# An antibody Fv against a YbaB/EbfC family protein

Target, a YbaB/EbfC family nucleoid-associated protein from Nonomuraea africana: MFDFDPAGMGPEALERIGRRAEDSMRALAAAMENLTELSGEGEAAEGRVRAVVESDGTLRELRFDPRAMRLGSEELAQAATEAVRLAQRAVRERVEESVRGLAALPDDLEAAGRQLDEVREVFSAALAARRR

Starting Fv: VH: EVQLLESGGGLVQPGGSLRLSCAASGFPLSLFSMNWVRQAPGKGLEWVSSISEGGGSTYYADSLKGRFTISRDNSKNTLYLQMNSLRAEDTAVYYCAREGKGALNIWGQGTLVTVSS VL: QSVLTQPPSASGTPGQRVTISCTGTSSYFDGSDSVSWYQQLPGTAPKLLIYGNNKRPSGVPNRFSGSKSGTSASLAISGLRSEDFADYYCGTQDFFSKKWVFGGGTRLEIK

Here is the predicted structure of the unmutated complex.
Amino acid sequence: MFDFDPAGMGPEALERIGRRAEDSMRALAAAMENLTELSGEGEAAEGRVRAVVESDGTLRELRFDPRAMRLGSEELAQAATEAVRLAQRAVRERVEESVRGLAALPDDLEAAGRQLDEVREVFSAALAARRR
Amino acid sequence: EVQLLESGGGLVQPGGSLRLSCAASGFPLSLFSMNWVRQAPGKGLEWVSSISEGGGSTYYADSLKGRFTISRDNSKNTLYLQMNSLRAEDTAVYYCAREGKGALNIWGQGTLVTVSS
Amino acid sequence: QSVLTQPPSASGTPGQRVTISCTGTSSYFDGSDSVSWYQQLPGTAPKLLIYGNNKRPSGVPNRFSGSKSGTSASLAISGLRSEDFADYYCGTQDFFSKKWVFGGGTRLEIK
């Protein structure tokens, strides 16, 4: 008779499952911390307009170099819009790349997998909501 | 666990060259802007160089006069600093640091470079 | 010739509050550049204490706080402890040139 039984597991198998779950939770926590540290940058008007956005697409900072003041108001508006959109695209690509790497975790770690899917949904929804 | 570990420091003669490495673990290096910061013995922090998260842009302190080159190898998750034409004033502990939320939020323990005859 | 000026030293007794200043020129603190603060314990690497002028990263106790007004920034440490003996640096990144600058550092003594 195998020590392994689908209805009941041996003590050593339960300890291995417990260690794998703990490792997966630590990996998920580190990944979530890293995601919040990501940012995106965009520029326009030959670098005279720059924007930085947070990992959720929220604008952190938009600034104009004094030489940008030679542009008319319409050109400034277009440059600012372009810089912000580029920053948002850059951070979205970084978040998607980071989440894709996490989705390759082992299948036998169900709790970690659900949490990873939750993280993807939250970030994707936040970025999509920002575009509206 | 997020960590940065520098290596490649040592004793080198003036005019010599040295390449520093910074191994990153716990995060993909390519997703973050990375920096080198140095500290001469008994002195403060001095920024040296940075490389953008996509690797398309590099920035250097004016005092380097084109002698240093920052680069990365994403397949090895490693940041590099190539230092050429070394001078006595380049003697320092060299730290690598990850940029996050507009600050240098993760630092390595540093590697000592000594430039002396 | 540091563009960010800090007092070279500060001191306090256990339990007190101390403030460390960081003053820049108008070109570095023109109202929108954010300041970060770093702690360097003897023989160790710097550690981030404050980012975004006044925000604490995870794991930094709330007795550390930061503020910025005009061309001046401050790090305040309340409830001083012996382990707070360290060098403290302010730093900022020029938004357009992407270059970093640091203050000269402040050695905090606990008496």

VH meets a helical patch around target Asn34, Glu37 and Arg94, while VL covers strands bearing Arg48, Arg50 and Arg63. Binder residues are marked VH or VL and numbered sequentially along each chain; unmarked residues are the target's. All structures and outcomes here are computed predictions, untested by experiment.

## The helical patch and the strand face

The first design changes VH leucine 31 to valine and VL phenylalanine 96 to tyrosine. The leucine rests against Leu38, Arg94, Glu97 and Ser98; the phenylalanine spans Arg48 to Arg50 and Arg63 to Asp65. The predicted result is a setback from the start. The valine loses Arg94 and Ser98, and the tyrosine trades packing for hydrogen bonds to Arg50 and Asp65, which may be poor compensation.

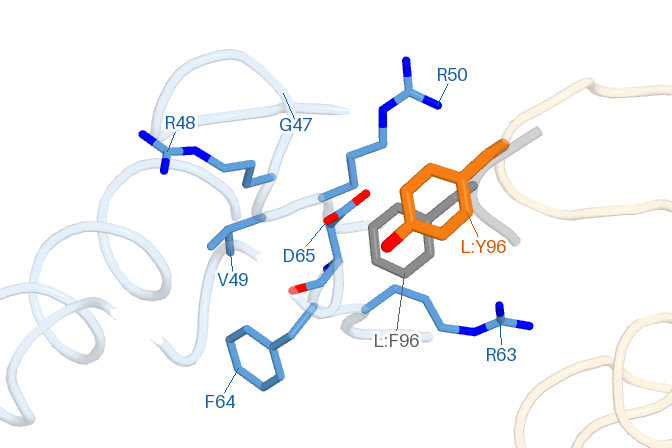
VL phenylalanine 96 to tyrosine near Arg50 and Asp65, with the old side chain gray, the new orange and the target blue. The close-ups each come from a single predicted structure, whose polar contacts are dashed; the text goes by what most predictions agree on, which may be fewer bonds.

Next come VH glycine 100 to methionine and VH asparagine 105 to aspartate. The glycine grazes Glu37, and the asparagine hydrogen-bonds to it. The modelled interaction is greatly weakened, and no reliable pose emerges. Added bulk or negative charge beside Glu37 could be responsible.

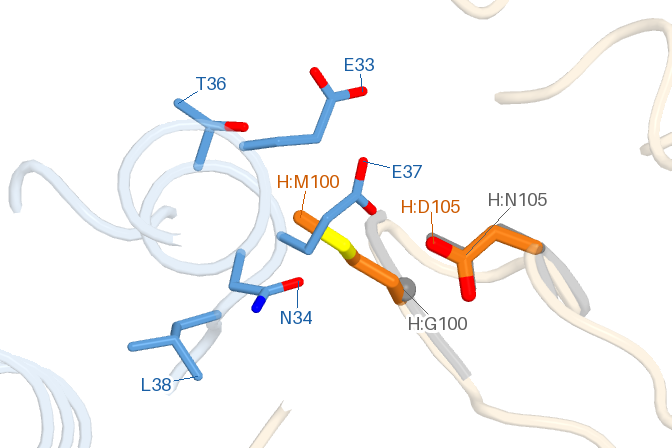
VH glycine 100 to methionine and VH asparagine 105 to aspartate near Glu37, overlaid on the earlier pose.

VH glycine 26 to tyrosine is paired with VL phenylalanine 96 to tryptophan. The glycine's backbone bonds to Asn34, and the phenylalanine lies across the strand arginines. Predicted affinity exceeds that of the start, and both replacements carry forward. The tyrosine keeps the Asn34 bond, while the tryptophan retains most of the packing and adds a backbone hydrogen bond to Arg50. Either could supply the gain.

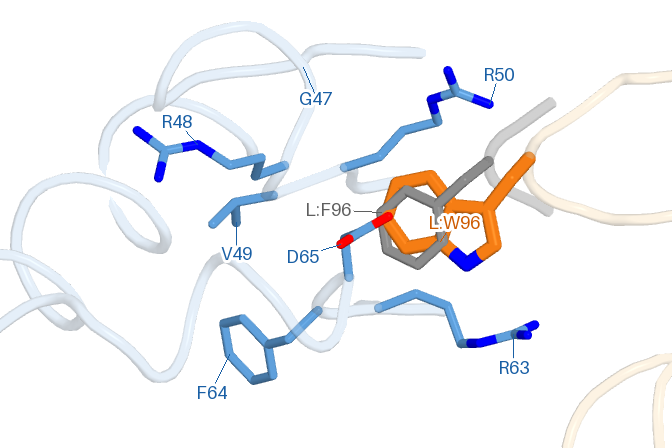
VL phenylalanine 96 to tryptophan among Arg48, Arg50 and Arg63.

## Charges around Glu37, Glu41 and Arg63

VL serine 32 to aspartate and VL lysine 98 to glutamate alter a contact with Arg63 and a salt bridge to Glu41, respectively. Predicted affinity goes down against the best design so far. The aspartate adds a backbone bond to Arg63. The glutamate pairs with Arg50 but sits near Glu41, and VL Trp96 loses its Arg50 bond. Reversing the charge seems to exchange one repulsion for another while disturbing a neighbour.

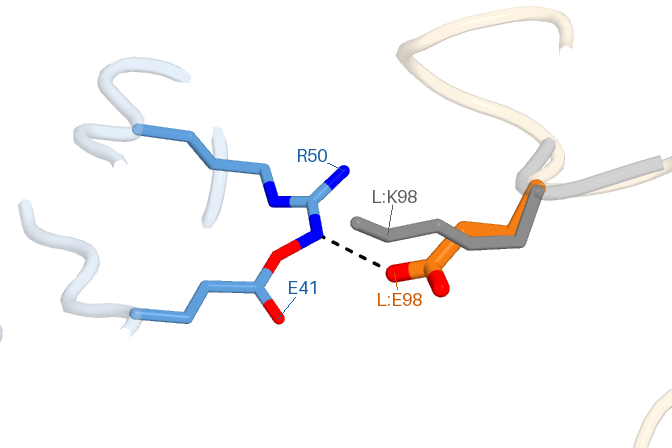
VL lysine 98 to glutamate between Glu41 and Arg50.

Another design combines VH arginine 98 to leucine with VL lysine 98 to aspartate. The arginine engages Asn34 and Glu37, and the lysine pairs with Glu41. The prediction is a large setback, with no dependable placement of the Fv. Removing positive partners for both glutamates is a plausible cause.

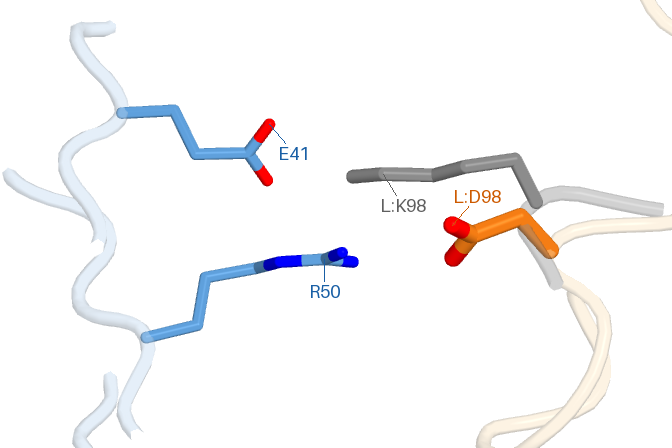
VL lysine 98 to aspartate near Glu41 and Arg50, overlaid on the earlier pose.

VH leucine 31 to valine returns alongside VL aspartate 33 to glutamate. Here the leucine touches Arg94, Glu97 and Ser98, and the aspartate pairs with Arg63. The modelled interaction is preserved, and neither replacement is kept. The glutamate maintains the salt bridge, the valine meets Leu38, Arg94 and Glu97, and VH Ser30 bonds to Glu97. This tolerance suggests that VL Tyr96 is the costlier part of the first design.

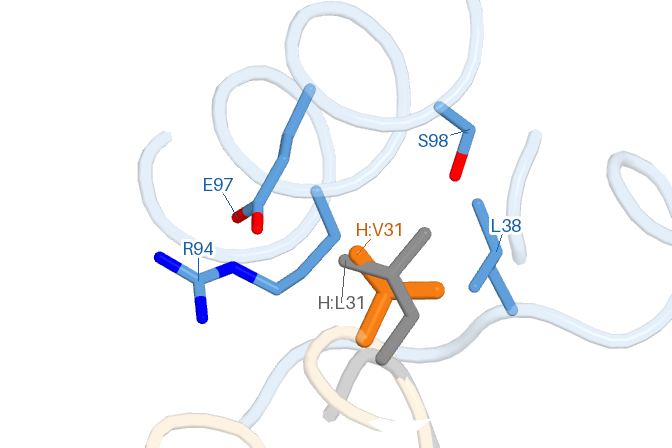
VH leucine 31 to valine beside Leu38, Arg94, Glu97 and Ser98.

## The aromatic contacts

VH phenylalanine 32 to isoleucine accompanies VL phenylalanine 95 to aspartate. The VH ring sits on Asn34, Glu37 and Leu38, and the VL ring on Arg50, Val52, Glu61 and Arg63. Expected affinity trails far behind the best design so far. The pose is too uncertain to interpret, but lost ring packing and an acid near Glu61 are likely liabilities.

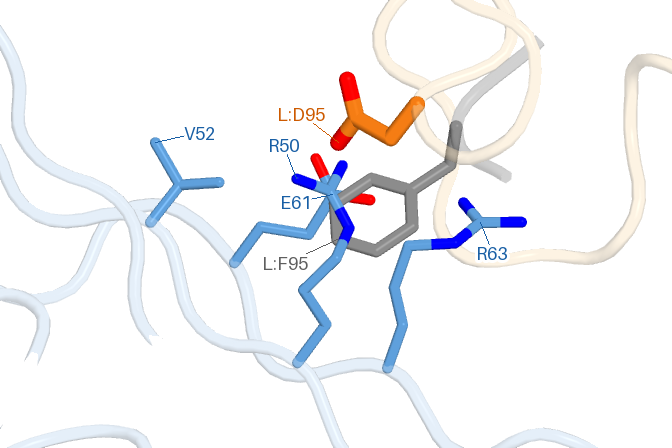
VL phenylalanine 95 to aspartate near Arg50, Val52, Glu61 and Arg63.

The next replacements are VH arginine 98 to proline, at the contact with Asn34 and Glu37, and VL tryptophan 96 to leucine, over the strand arginines. Computed affinity goes down sharply, leaving no trustworthy pose. Proline cannot reproduce arginine's polar contacts and may distort the loop, while leucine lacks a broad, flat face.

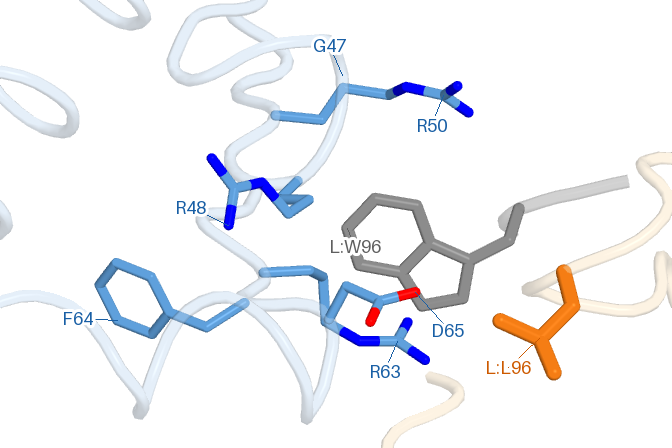
VL tryptophan 96 to leucine near Arg48, Arg50 and Arg63, overlaid on the earlier pose.

VL serine 32 to arginine and VL phenylalanine 95 to leucine both change residues touching Arg63, with the ring also reaching Val52. This is a predicted setback. The leucine loses Val52, the new arginine approaches Arg63, and VL Asp33 loses its salt bridge there. Repulsion and thinner packing may both contribute.

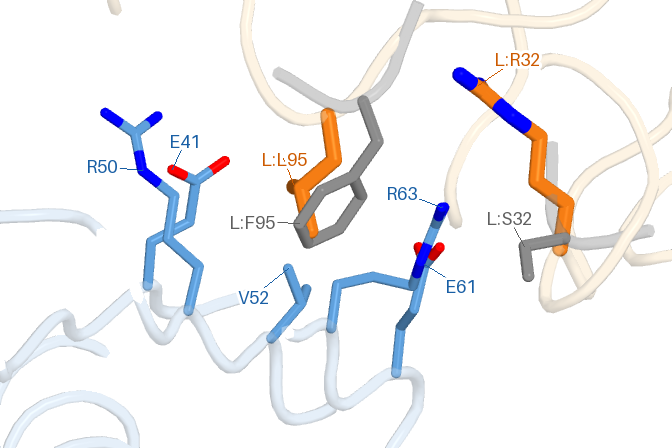
VL serine 32 to arginine and VL phenylalanine 95 to leucine around Val52 and Arg63.

## Around Arg94 and the CDR-L1 edge

VH glutamate 53 to alanine comes with VH asparagine 105 to glycine. The glutamate lies against Arg94, and the asparagine bonds to Glu37. The modelled interaction is strengthened, and both replacements carry forward. The alanine still touches Arg94 and adds a backbone hydrogen bond to it. The glycine makes no lasting contact, and VL Phe95 loses its backbone bond to Arg50. Smaller side chains may let the VH loops settle better, though their effects cannot be separated.

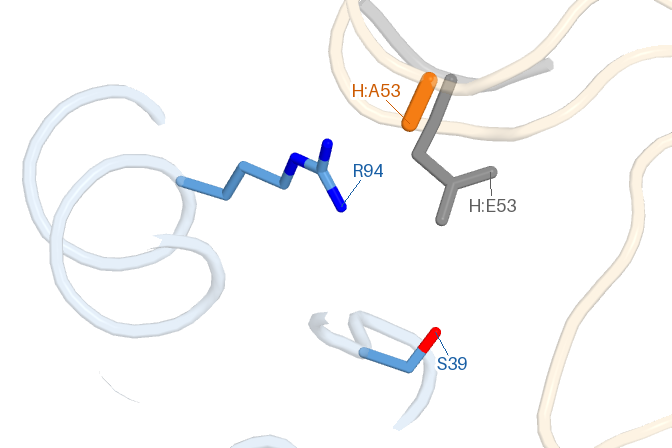
VH glutamate 53 to alanine beside Ser39 and Arg94.

On this background, a design takes VH serine 30 to aspartate and VL serine 32 to asparagine. The VH serine has no stable partner, and the VL serine touches Arg63. Predicted affinity roughly equals that of the best design so far, which stays. The asparagine adds a backbone bond to Arg63 without evident benefit, and the aspartate remains unengaged.

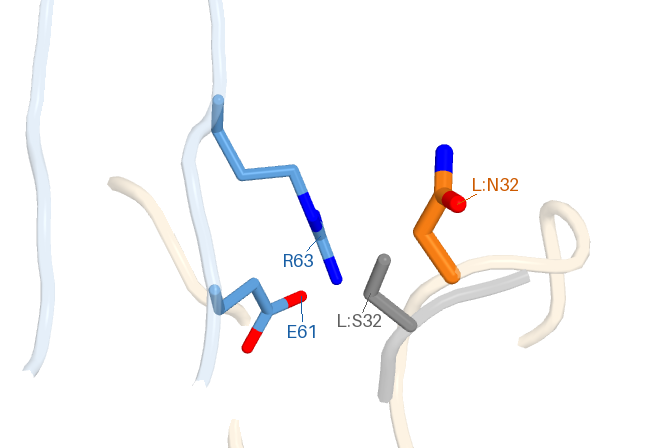
VL serine 32 to asparagine near Glu61 and Arg63.

VH leucine 31 to isoleucine, against Arg94, Glu97 and Ser98, is joined by VL serine 34 to proline, at a position without persistent contact. Expected affinity holds steady, and neither is adopted. The proline finds no partner, the isoleucine adds Leu38, VH Tyr26 reaches Ala27 and Ala30, and VH Ser30 bonds to Glu97. Why these extra contacts bring no gain is unclear.

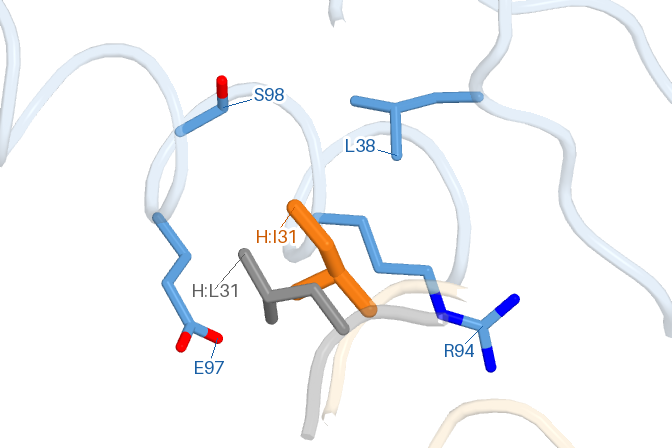
VH leucine 31 to isoleucine among Leu38, Arg94, Glu97 and Ser98.

VH leucine 31 to isoleucine is then combined with VL serine 32 to asparagine, revisiting the contacts around Arg94 and Arg63. The predicted change is neutral and is not kept. The Leu38 packing, the Arg63 backbone bond and the bond from VH Ser30 to Glu97 all recur, and both positions appear tolerant of modest changes.

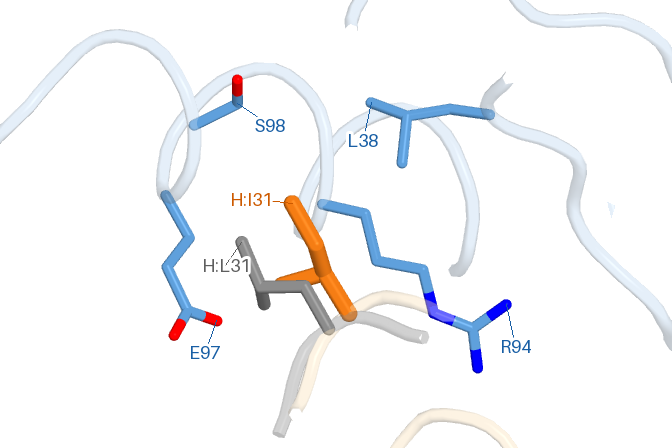
VH leucine 31 to isoleucine, with Leu38, Arg94 and Glu97 nearby.

## Loops over Asn34, Glu37 and the strands

VH phenylalanine 27 to proline and VH glycine 100 to serine alter residues that only brush Asn34 and Glu37, respectively. The computed interaction is weakened. The proline presses on Asn34 and the serine bonds to Glu37, but VH Tyr26 and VH Phe32 lose their Asn34 contacts, and VH Lys101 loses its salt bridge to Glu37. The new contacts seem to displace more useful ones.

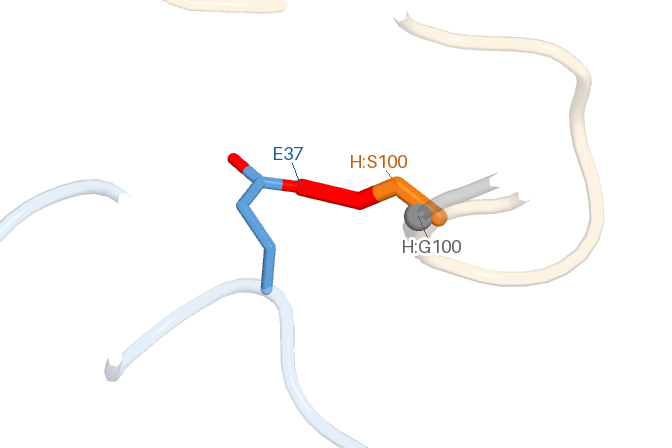
VH glycine 100 to serine beside Glu37.

VL serine 32 to aspartate, beside Arg63, is paired with VL tryptophan 96 to phenylalanine, across the strand arginines. Predicted affinity about matches the best design so far, which is retained. The aspartate only skims Glu61 and Arg63. The phenylalanine keeps the packing without the Arg50 backbone bond, while VL Phe95 regains its own and VL Lys98 gains contacts with Glu43 and Arg50. Either ring appears serviceable.

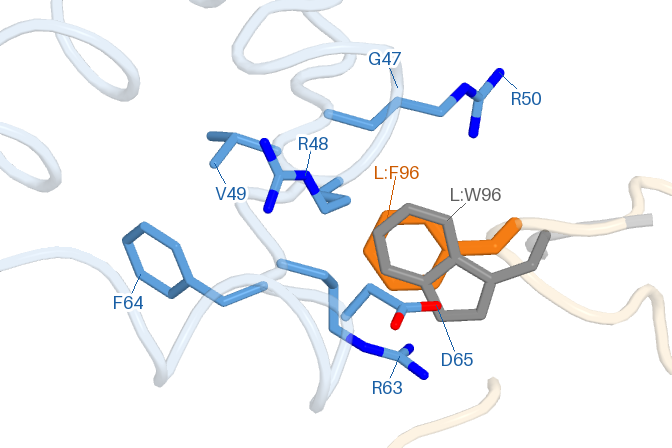
VL tryptophan 96 to phenylalanine among Arg48, Arg50 and Arg63.

VH phenylalanine 32 to methionine comes with VH alanine 53 to tyrosine. The phenylalanine covers Asn34, Glu37 and Leu38, and the alanine has its backbone bond to Arg94. Modelled affinity goes down. The methionine keeps the same neighbours, while the tyrosine touches Arg94 without that bond, although VH Leu31 gains one. Lost ring rigidity or extra bulk beside Arg94 could explain the decline.

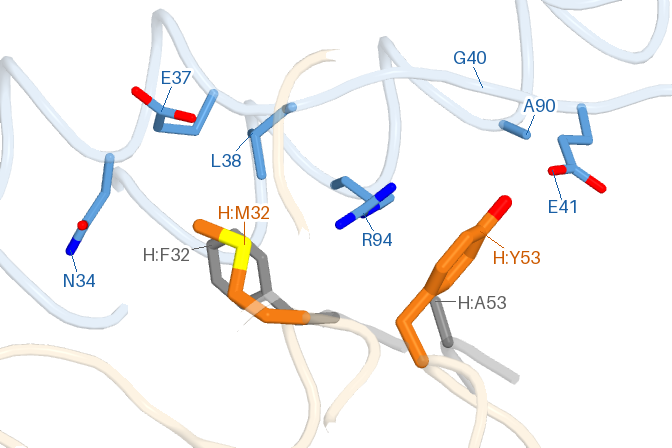
VH phenylalanine 32 to methionine and VH alanine 53 to tyrosine near Asn34, Glu37, Leu38 and Arg94.

## The whole interface

The best design overall carries VH Tyr26, VH Ala53, VH Gly105 and VL Trp96. It is predicted to bind better than the start, with moderate confidence in its interface.

Its sequence: VH: EVQLLESGGGLVQPGGSLRLSCAASYFPLSLFSMNWVRQAPGKGLEWVSSISAGGGSTYYADSLKGRFTISRDNSKNTLYLQMNSLRAEDTAVYYCAREGKGALGIWGQGTLVTVSS VL: QSVLTQPPSASGTPGQRVTISCTGTSSYFDGSDSVSWYQQLPGTAPKLLIYGNNKRPSGVPNRFSGSKSGTSASLAISGLRSEDFADYYCGTQDFWSKKWVFGGGTRLEIK

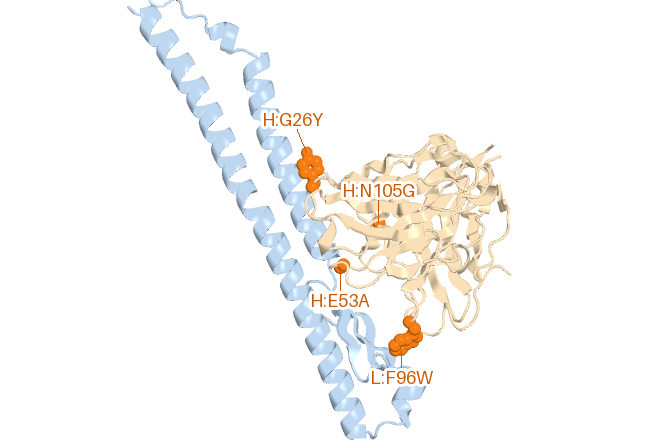
The final complex, with the target pale blue, the binder pale orange and side chains that differ from the start as orange spheres.

On the strands, the predictions favor aromatic faces against the arginines: VL Phe95, and tryptophan or phenylalanine at VL 96. Around them, they favor an acid at VL 33 for Arg63 and VL Lys98 for Glu41.

On the helices, they favor VH Phe32 over Asn34 and Leu38, VH Arg98 and VH Lys101 toward Asn34 and Glu37, and a branched hydrophobic residue at VH 31. Small residues at VH 53 and VH 105 are favored as a pair, and VH Tyr26 is supported as part of a paired gain.

The predictions disfavor acids at VL 98 or VH 105, arginine at VL 32, proline at VH 27, enlarging VH Gly100 or VH Ala53, and removing VH Arg98 or the central rings. Because every replacement comes with a partner, each single-position preference remains an inference.